# Editing a nanobody against a Bradyrhizobium DNA-binding protein

The target is a DNA-binding protein from an unclassified Bradyrhizobium.

Target sequence, possibly a single domain: MRKPLKRKIVLAEIPDGRRCYTPEQCAEMLGVAMSTLWLILKSGTLKSFKAGRSRRITADAFHTYQDRGAS

Starting nanobody, numbered sequentially along the chain: QVQLQESGGGLVQPGGSLRLSCAASGSGYRIIVMGWYRQAPGKQREQVATIILGTIPLYADSVKGRFTISRDNAKNTVYLQMNSLKPEDTAVYYCNAKHTRRGERGRESWGQGTQVTVSS

Predicted structure:
Amino acid sequence: MRKPLKRKIVLAEIPDGRRCYTPEQCAEMLGVAMSTLWLILKSGTLKSFKAGRSRRITADAFHTYQDRGAS
Amino acid sequence: QVQLQESGGGLVQPGGSLRLSCAASGSGYRIIVMGWYRQAPGKQREQVATIILGTIPLYADSVKGRFTISRDNAKNTVYLQMNSLKPEDTAVYYCNAKHTRRGERGRESWGQGTQVTVSS
Repeated sequence: MRKPLKRKIVLAEIPDGRRCYTPEQCAEMLGVAMSTLWLILKSGTLKSFKAGRSRRITADAFHTYQDRGAS
Repeated sequence: QVQLQESGGGLVQPGGSLRLSCAASGSGYRIIVMGWYRQAPGKQREQVATIILGTIPLYADSVKGRFTISRDNAKNTVYLQMNSLKPEDTAVYYCNAKHTRRGERGRESWGQGTQVTVSS
């Protein structure tokens, strides 16, 4: 039996209207440590971008990451 | 869910080699991380080697240079090549996978374990 999600993830918008997650939110949703999430980002398998000084991941990029290679 | 099946354990002399395999099955999930952990009698389970898709492997210091983790992408299978085995490598070795699916929190799966015994 899997645990329910700890809390509802609220999508944030950046000034250009894209829905985004923080790296911390992505790590929580994937169930991995932040160090693992940073390696995933460094590898390029999960696409990210800088919004000012903050790194962000679009919801589309995150869901594509979850779907790619599934089957 | 993702199911893991280990194989390749056994009894080996010090200095010998073994190759462990772990096959992952389960449709609809993307595997993020696969790896090997071990637990010796009276000790806590410890990480041995992990591989994150698209990155270099990570190893425990005690096995660097002797153990090599590799992955067969086509089969969702990881291998642990164990060379120069020592009595302190004696343990039950467990395969682990972290995996994700859209709409679900990431999950972790464990195999049942395979015994490796290095007799001295």

All structures and binding outcomes here are computed predictions, and none was measured in an experiment.

## Step 1: R102N

With R102N in the binder's CDR3, predicted binding weakened. The arginine had rested against target H63 and formed a salt bridge with D67 on the same helix. Asparagine still reached both, but a neutral amide cannot supply that charge pairing, which probably explains the drop. The edit was discarded.

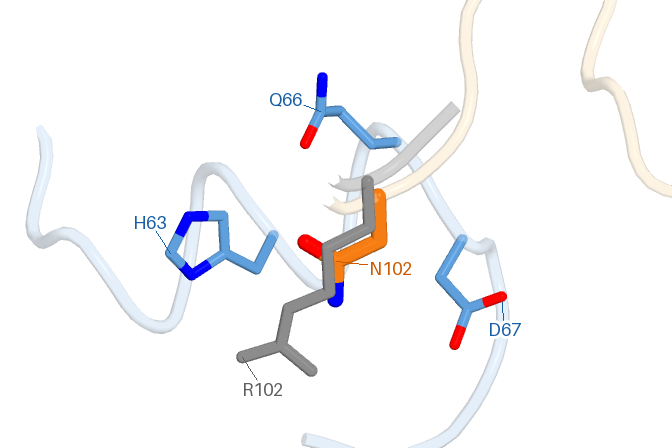
R102N near target H63, Q66 and D67, with the old side chain in gray, the new one in orange and target residues in blue. In every panel, a dashed line is a polar contact in that particular model; the text follows the consensus of the predictions, so the two can differ.

## Step 2: T100P and R105I

The model's verdict on T100P and R105I, both in CDR3, was severely impaired binding. Binder T100 had touched target L30 and hydrogen-bonded to Q66, while R105 only grazed E28 and M29. The variant could not be placed reliably, so its contacts are unknown. Proline may have distorted the loop, but either edit could be responsible, and neither was kept.

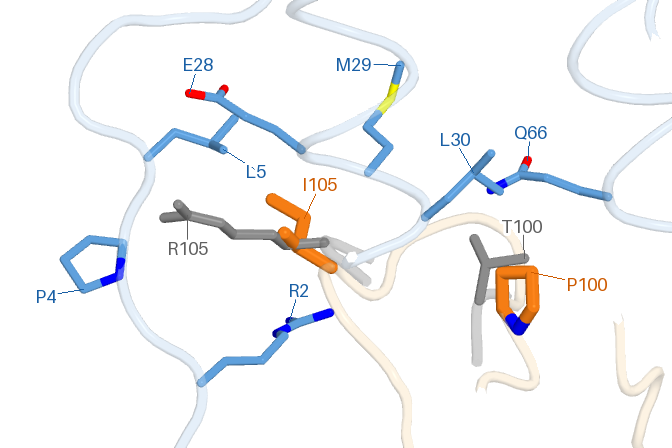
T100P and R105I, with target residues including E28, M29, L30 and Q66.

## Step 3: R101K and G106L

Under R101K and G106L, the computed affinity fell sharply. Both CDR3 residues had hydrogen-bonded through their backbones, R101 to target Q66 and G106 to the backbone of M29. Again the model found no trustworthy binding arrangement. Replacing glycine with leucine is the more drastic change and might have reshaped the loop, though the pair cannot be separated. The starting design stayed ahead.

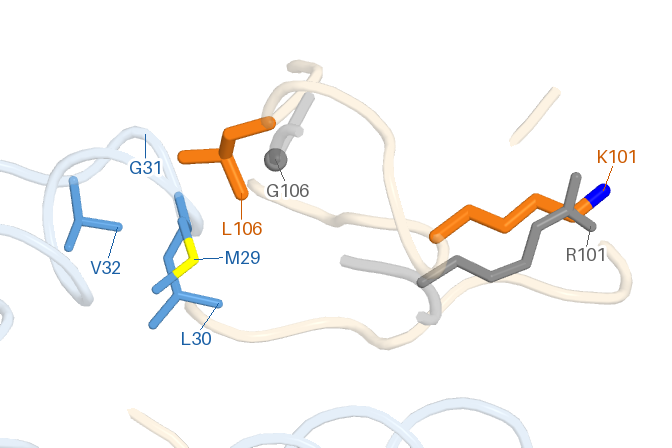
R101K and G106L beside target M29, L30, G31 and V32.

## Step 4: S27T and T100I

When S27T in CDR1 and T100I in CDR3 were applied, predicted binding stayed about the same. Binder position 27 lost its contact with target S71. Isoleucine at 100 lay against target L30, Y65 and Q66, but the threonine's hydrogen bond to Q66 disappeared, as did the one from binder R101's backbone. Extra nonpolar contact may have offset these losses. The edits were not retained.

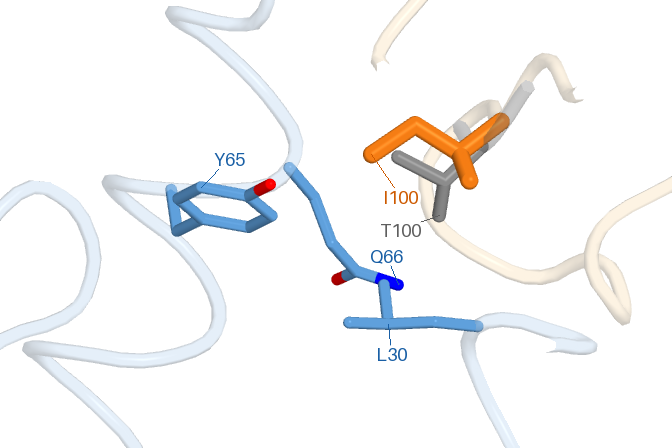
T100I with target L30, Y65 and Q66.

## Step 5: T100L and R102K

For T100L with R102K, the model predicted impaired binding. Leucine touched only target L30, and both it and binder R101 lacked the earlier hydrogen bonding to Q66. Lysine stayed against target D67 but lost the salt bridge and the H63 contact, so a positive charge alone did not reproduce arginine's interactions. Either CDR3 edit could have contributed, and both were dropped.

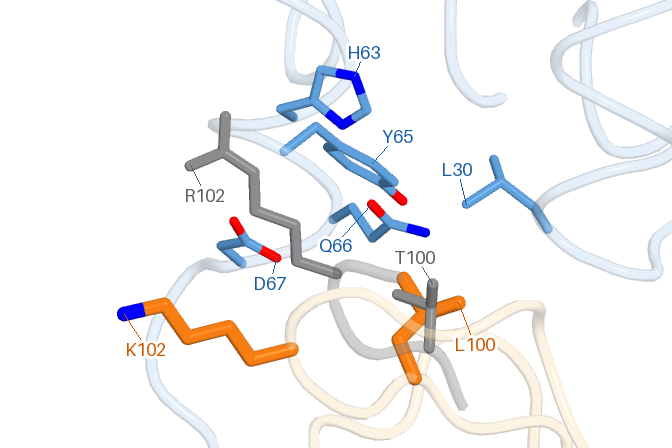
T100L and R102K among target L30, H63, Y65, Q66 and D67.

## Step 6: I52T and L53D

Under I52T and L53D in CDR2, the predicted affinity rose. Binder L53 had scarcely reached target S43, whereas aspartate sat against T45 and Y65 and hydrogen-bonded to them. Their hydroxyl groups are natural partners for a carboxylate.

The smaller residue at 52 shifted from target T36 and L39 to L39 and I40. Binder I56 also settled against that helix at L39, K42 and S43, while binder T55 left L39. The new polar contacts are a plausible cause, although the edits came together. This became the best design so far.

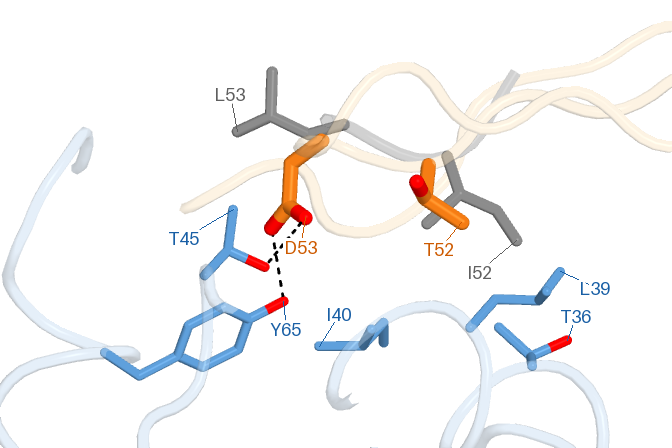
I52T and L53D with target T36, L39, I40, T45 and Y65.

## Step 7: R30H

With R30H added in CDR1, binding was predicted to strengthen. Arginine had touched target Y65 and hydrogen-bonded to the backbones of Y65 and R68. Histidine gave up those bonds and lay against both residues. Elsewhere, binder I32 reached Y65 and the backbone of binder E104 bonded to Q66.

A compact, mostly neutral ring may suit this spot better than a long cation next to the target's own R68. The edit was carried forward.

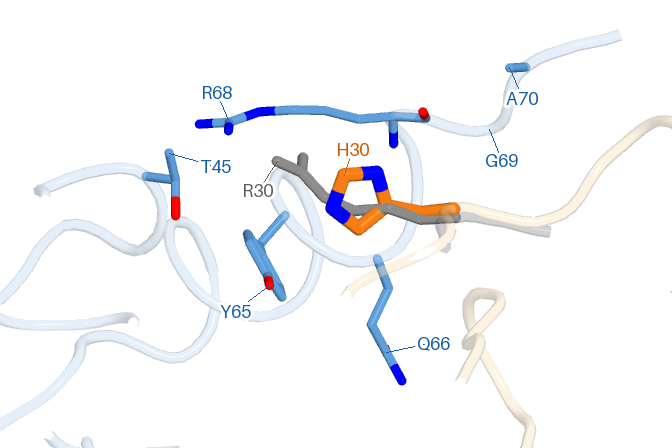
R30H among target residues including Y65, Q66, R68 and G69.

## Step 8: S27Y and Y29V

The model showed essentially unaltered binding for S27Y and Y29V in CDR1. Binder position 27 had no lasting contact before or after. At 29, tyrosine had skimmed target G69, and valine skimmed G69 and A70. Binder H30 and G103 gained hydrogen bonds, while R105 lost a salt bridge to target E28. The edited positions appear peripheral, and the step 7 design stood.

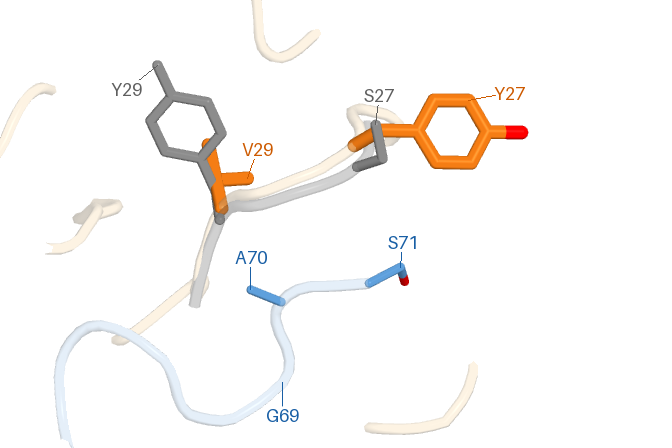
S27Y and Y29V near target G69, A70 and S71.

## Step 9: Y29H and I56G

Under Y29H in CDR1 and I56G in CDR2, the expected affinity dropped steeply. Position 29 remained at the fringe, but glycine at 56 removed the side chain that had covered target L39, K42 and S43. Binder T52 also lost L39 and I40, and D53 lost its hydrogen bond to T45. This suggests that I56 helps seat CDR2, though it was not changed alone. Both edits were discarded.

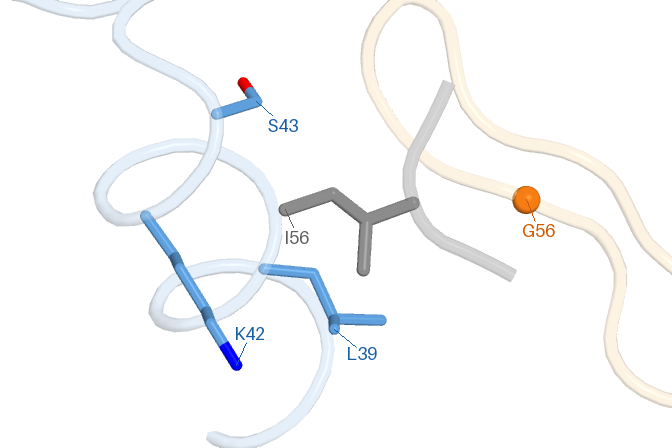
I56G opposite target L39, K42 and S43.

## Step 10: S27V and T100L

When S27V and T100L were applied, modelled binding weakened. Position 27 stayed clear of the target. Leucine at 100 kept touching target L30 and Q66 but could not replace threonine's hydrogen bond, and the backbones of binder R101 and E104 also lost their bonds to Q66. Since isoleucine was tolerated in step 4, shape may matter too: threonine and isoleucine branch next to the backbone, and leucine does not. Neither edit was kept.

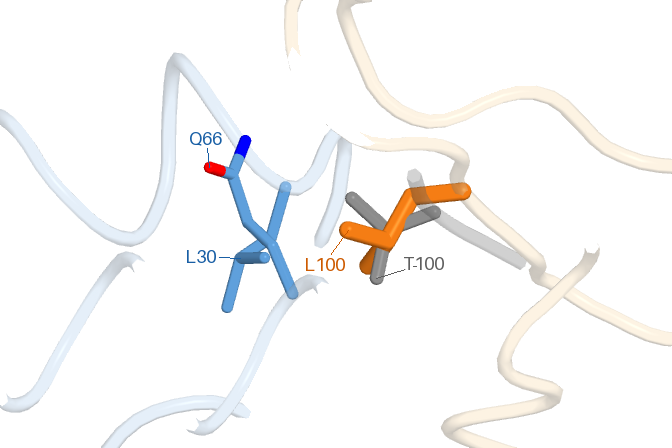
T100L beside target L30 and Q66.

## Step 11: T52L and G106N

The prediction for T52L in CDR2 with G106N in CDR3 was impaired binding. Leucine touched target L39 and I40 just as threonine had, but neighbouring binder D53 came away from T45 and lost its hydrogen bond to Y65. Asparagine at 106 lost glycine's backbone bond to target M29. With both loops disturbed, the cost cannot be assigned to one edit, and the pair was dropped.

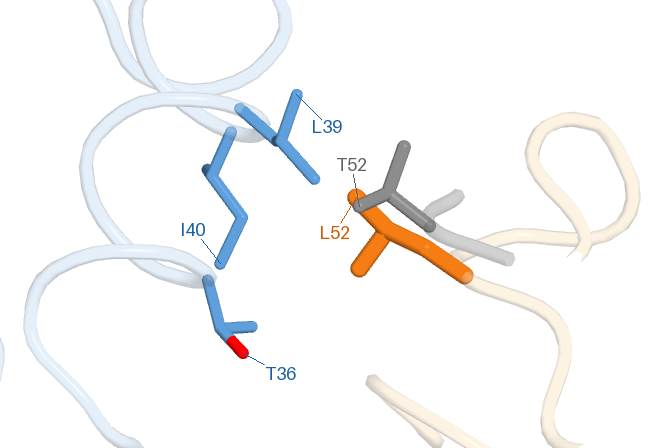
T52L facing target T36, L39 and I40.

## Step 12: G106M

Under G106M alone, the computed affinity fell a long way. Methionine reached target L30 and G31, but the backbone bond to M29 was gone. So were binder R101's bond to Q66 and R105's salt bridge with E28. Together with the leucine and asparagine variants, this suggests that CDR3 needs glycine's small size or backbone freedom to approach the end of this helix. Glycine stayed.

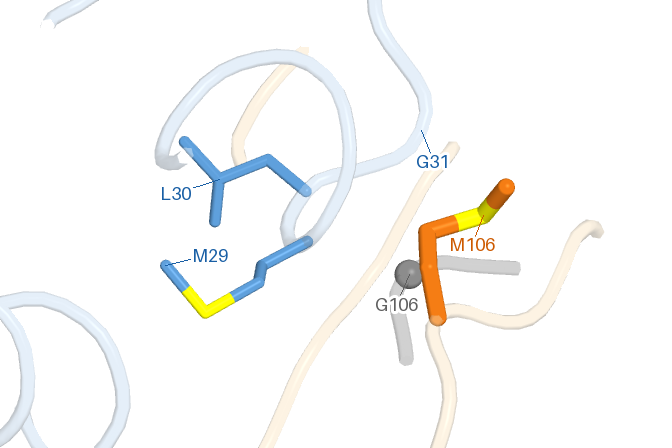
G106M against target M29, L30 and G31.

## Step 13: I32V and H99Y

With I32V in CDR1 and H99Y in CDR3, binding was predicted to strengthen. The shorter valine kept its contact with target Y65 and let go of L30. Neither residue at 99 touched the target consistently, while binder G103 gained a backbone hydrogen bond to Q66. The loops may have settled more favorably, but the contacts do not clearly explain the gain or say which edit caused it. Both entered the best design so far.

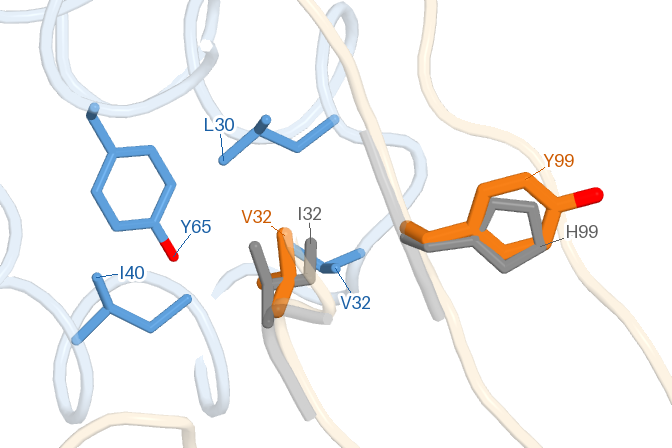
I32V and H99Y with target L30, V32, I40 and Y65.

## Step 14: G54Y and R101P

The model gave greatly impaired binding for G54Y in CDR2 with R101P in CDR3. Where glycine had only brushed target S43 and T45, tyrosine pressed against them and hydrogen-bonded to R68. However, binder D53 lost T45 and T52 lost I40, hinting at crowding. Proline has no backbone NH to donate, and position 101's bond to target Q66 vanished. Either change could be costly, and neither was retained.

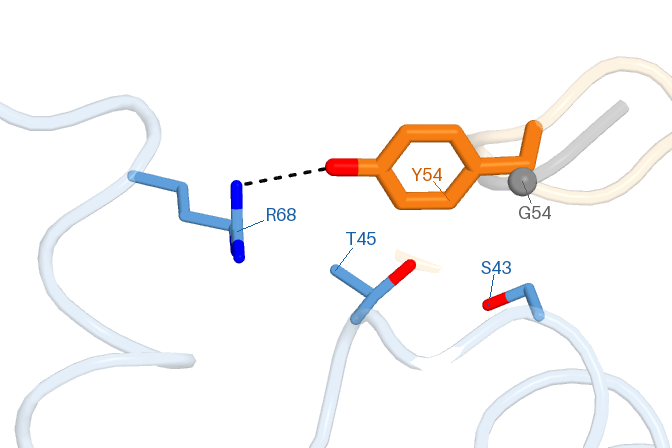
G54Y beside target S43, T45 and R68.

## Step 15: G28S

Under G28S in CDR1, the predicted affinity hardly moved. Serine, like glycine, made only glancing contact with the target loop residues G69 and A70. This edge of the interface seems to have room for a small side chain without rewarding it. The step 13 design remained in place.

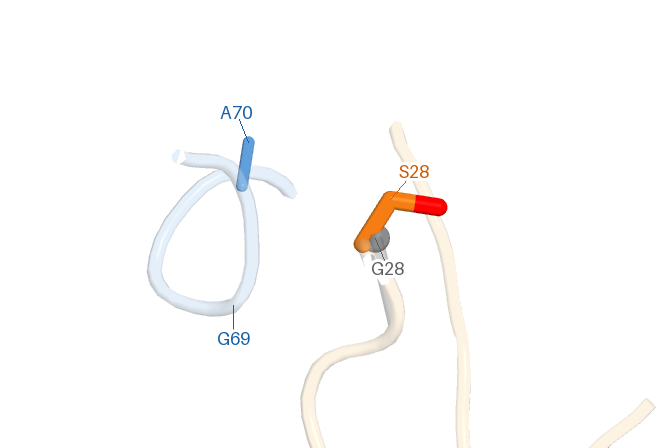
G28S near target G69 and A70.

## Step 16: D53E and P57E

When D53E and P57E were applied in CDR2, modelled binding weakened greatly. Glutamate at 53 preserved the contacts and hydrogen bonds with target T45 and Y65, and position 57 had no stable contact either way. The contacts therefore do not explain the result. A strained fit of the longer acid or the loss of proline's rigidity are possibilities. Both edits were discarded.

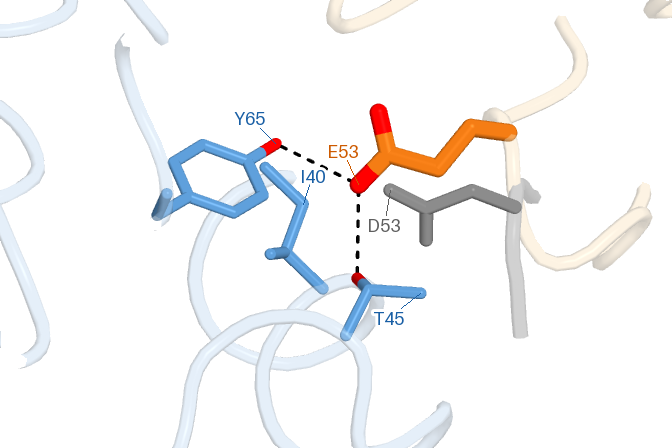
D53E with target I40, T45 and Y65.

## Step 17: D53L

For D53L, which restored the starting residue, the model predicted severely impaired binding. Leucine could not hydrogen-bond to target T45 or Y65 and only grazed T45 and R68. Binder T52 also lost L39, and I56 lost K42. This single edit isolates the value of aspartate in this design and supports its role in the step 6 gain. D53 was retained.

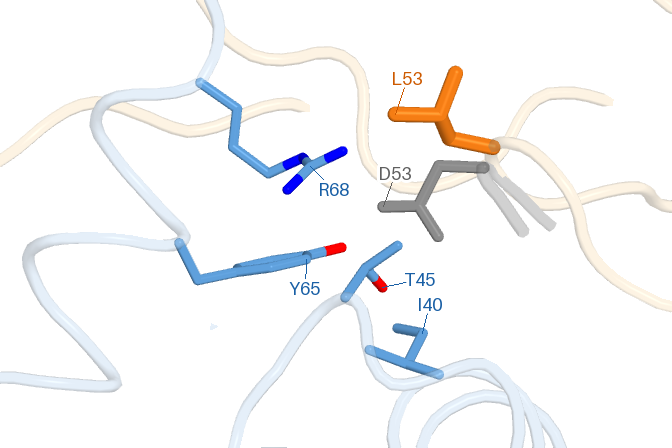
D53L near target I40, T45, Y65 and R68.

## Step 18: V32M

Under V32M in the binder's CDR1, the expected affinity stayed roughly level. Methionine kept target Y65 and extended to L30 and the target's own V32, while binder V33 lost contact with T36. This largely nonpolar patch apparently accommodates different hydrophobic side chains, with no net benefit from the longer reach. Valine stayed.

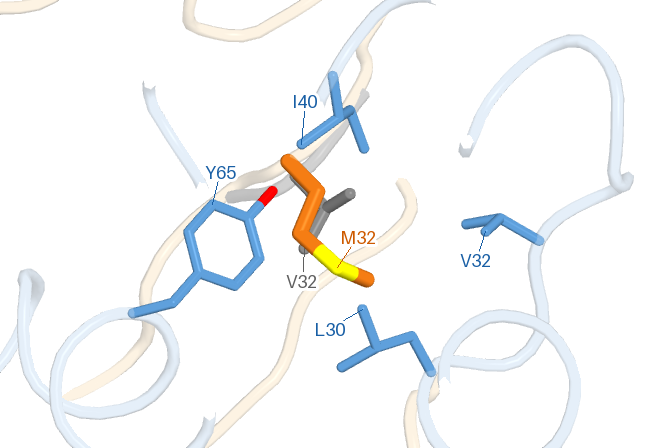
Binder V32M among target L30, V32, I40 and Y65.

## Step 19: Y29R and D53N

With Y29R in CDR1 and D53N in CDR2, predicted binding weakened sharply. Arginine lost the marginal contact with target G69. Asparagine, although close to aspartate in size, lost the hydrogen bonds to T45 and Y65 and scarcely reached T45, while binder T52 left L39. The site may need a carboxylate, though an arginine near the target's positive R68 could also have hurt. Neither edit was kept.

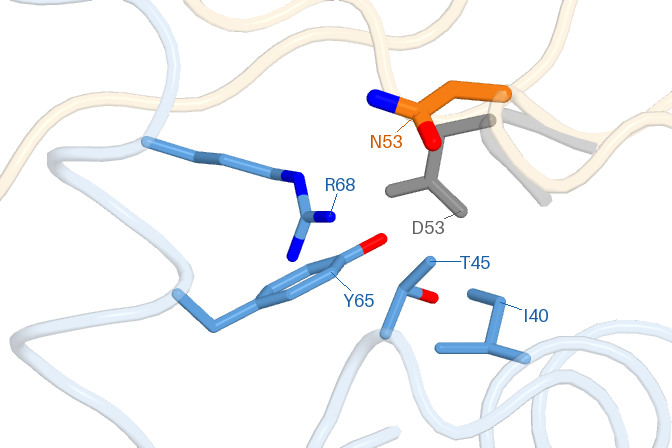
D53N near target I40, T45, Y65 and R68.

## The resulting design

The overall best was the step 13 design, carrying R30H, I32V, I52T, L53D and H99Y. Its predicted binding was far better than that of the start, and its interface was modelled with confidence.

Final sequence: QVQLQESGGGLVQPGGSLRLSCAASGSGYHIVVMGWYRQAPGKQREQVATITDGTIPLYADSVKGRFTISRDNAKNTVYLQMNSLKPEDTAVYYCNAKYTRRGERGRESWGQGTQVTVSS

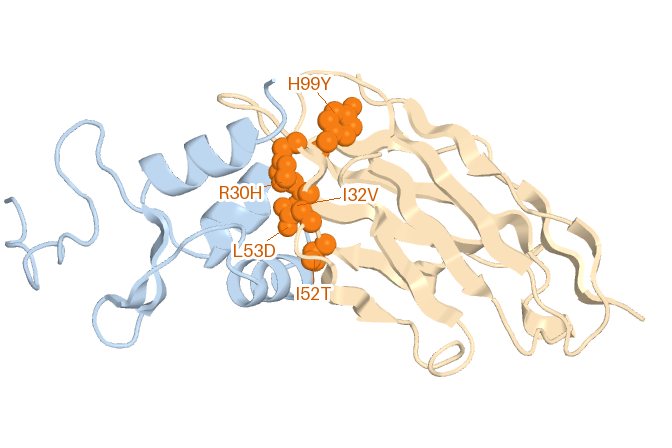
The whole final complex, with the target in pale blue, the binder in pale orange and side chains that differ from the start as orange spheres.

## What this target wants from a binder

In CDR2, the predictions favor aspartate at 53, hydrogen-bonding to target T45 and Y65. Around it they favor compact threonine at 52 against target L39 and I40, and hydrophobic isoleucine at 56 over L39, K42 and S43.

In CDR3, they favor a loop whose backbone can bond to target Q66, through binder 101, 103 and 104, and to M29, through G106. Threonine at 100 suits target L30 and Q66, although isoleucine was tolerated. Arginines at 102 and 105 pair with target D67 and E28, respectively.

In CDR1, they favor histidine over arginine at 30, against target Y65 and R68, and a hydrophobic residue such as valine or methionine at 32. Binder positions 27 to 29 offered little to gain.

The clearest changes to avoid, on these predictions, are replacing G106, putting leucine at 53 and exchanging R102 for asparagine. Evidence from paired edits also argues against glutamate or asparagine at 53, glycine at 56, leucine at 100 and proline at 100 or 101. Bulky additions at 54 and 106 made new contacts, but those designs lost existing hydrogen bonds and were predicted to bind much less well.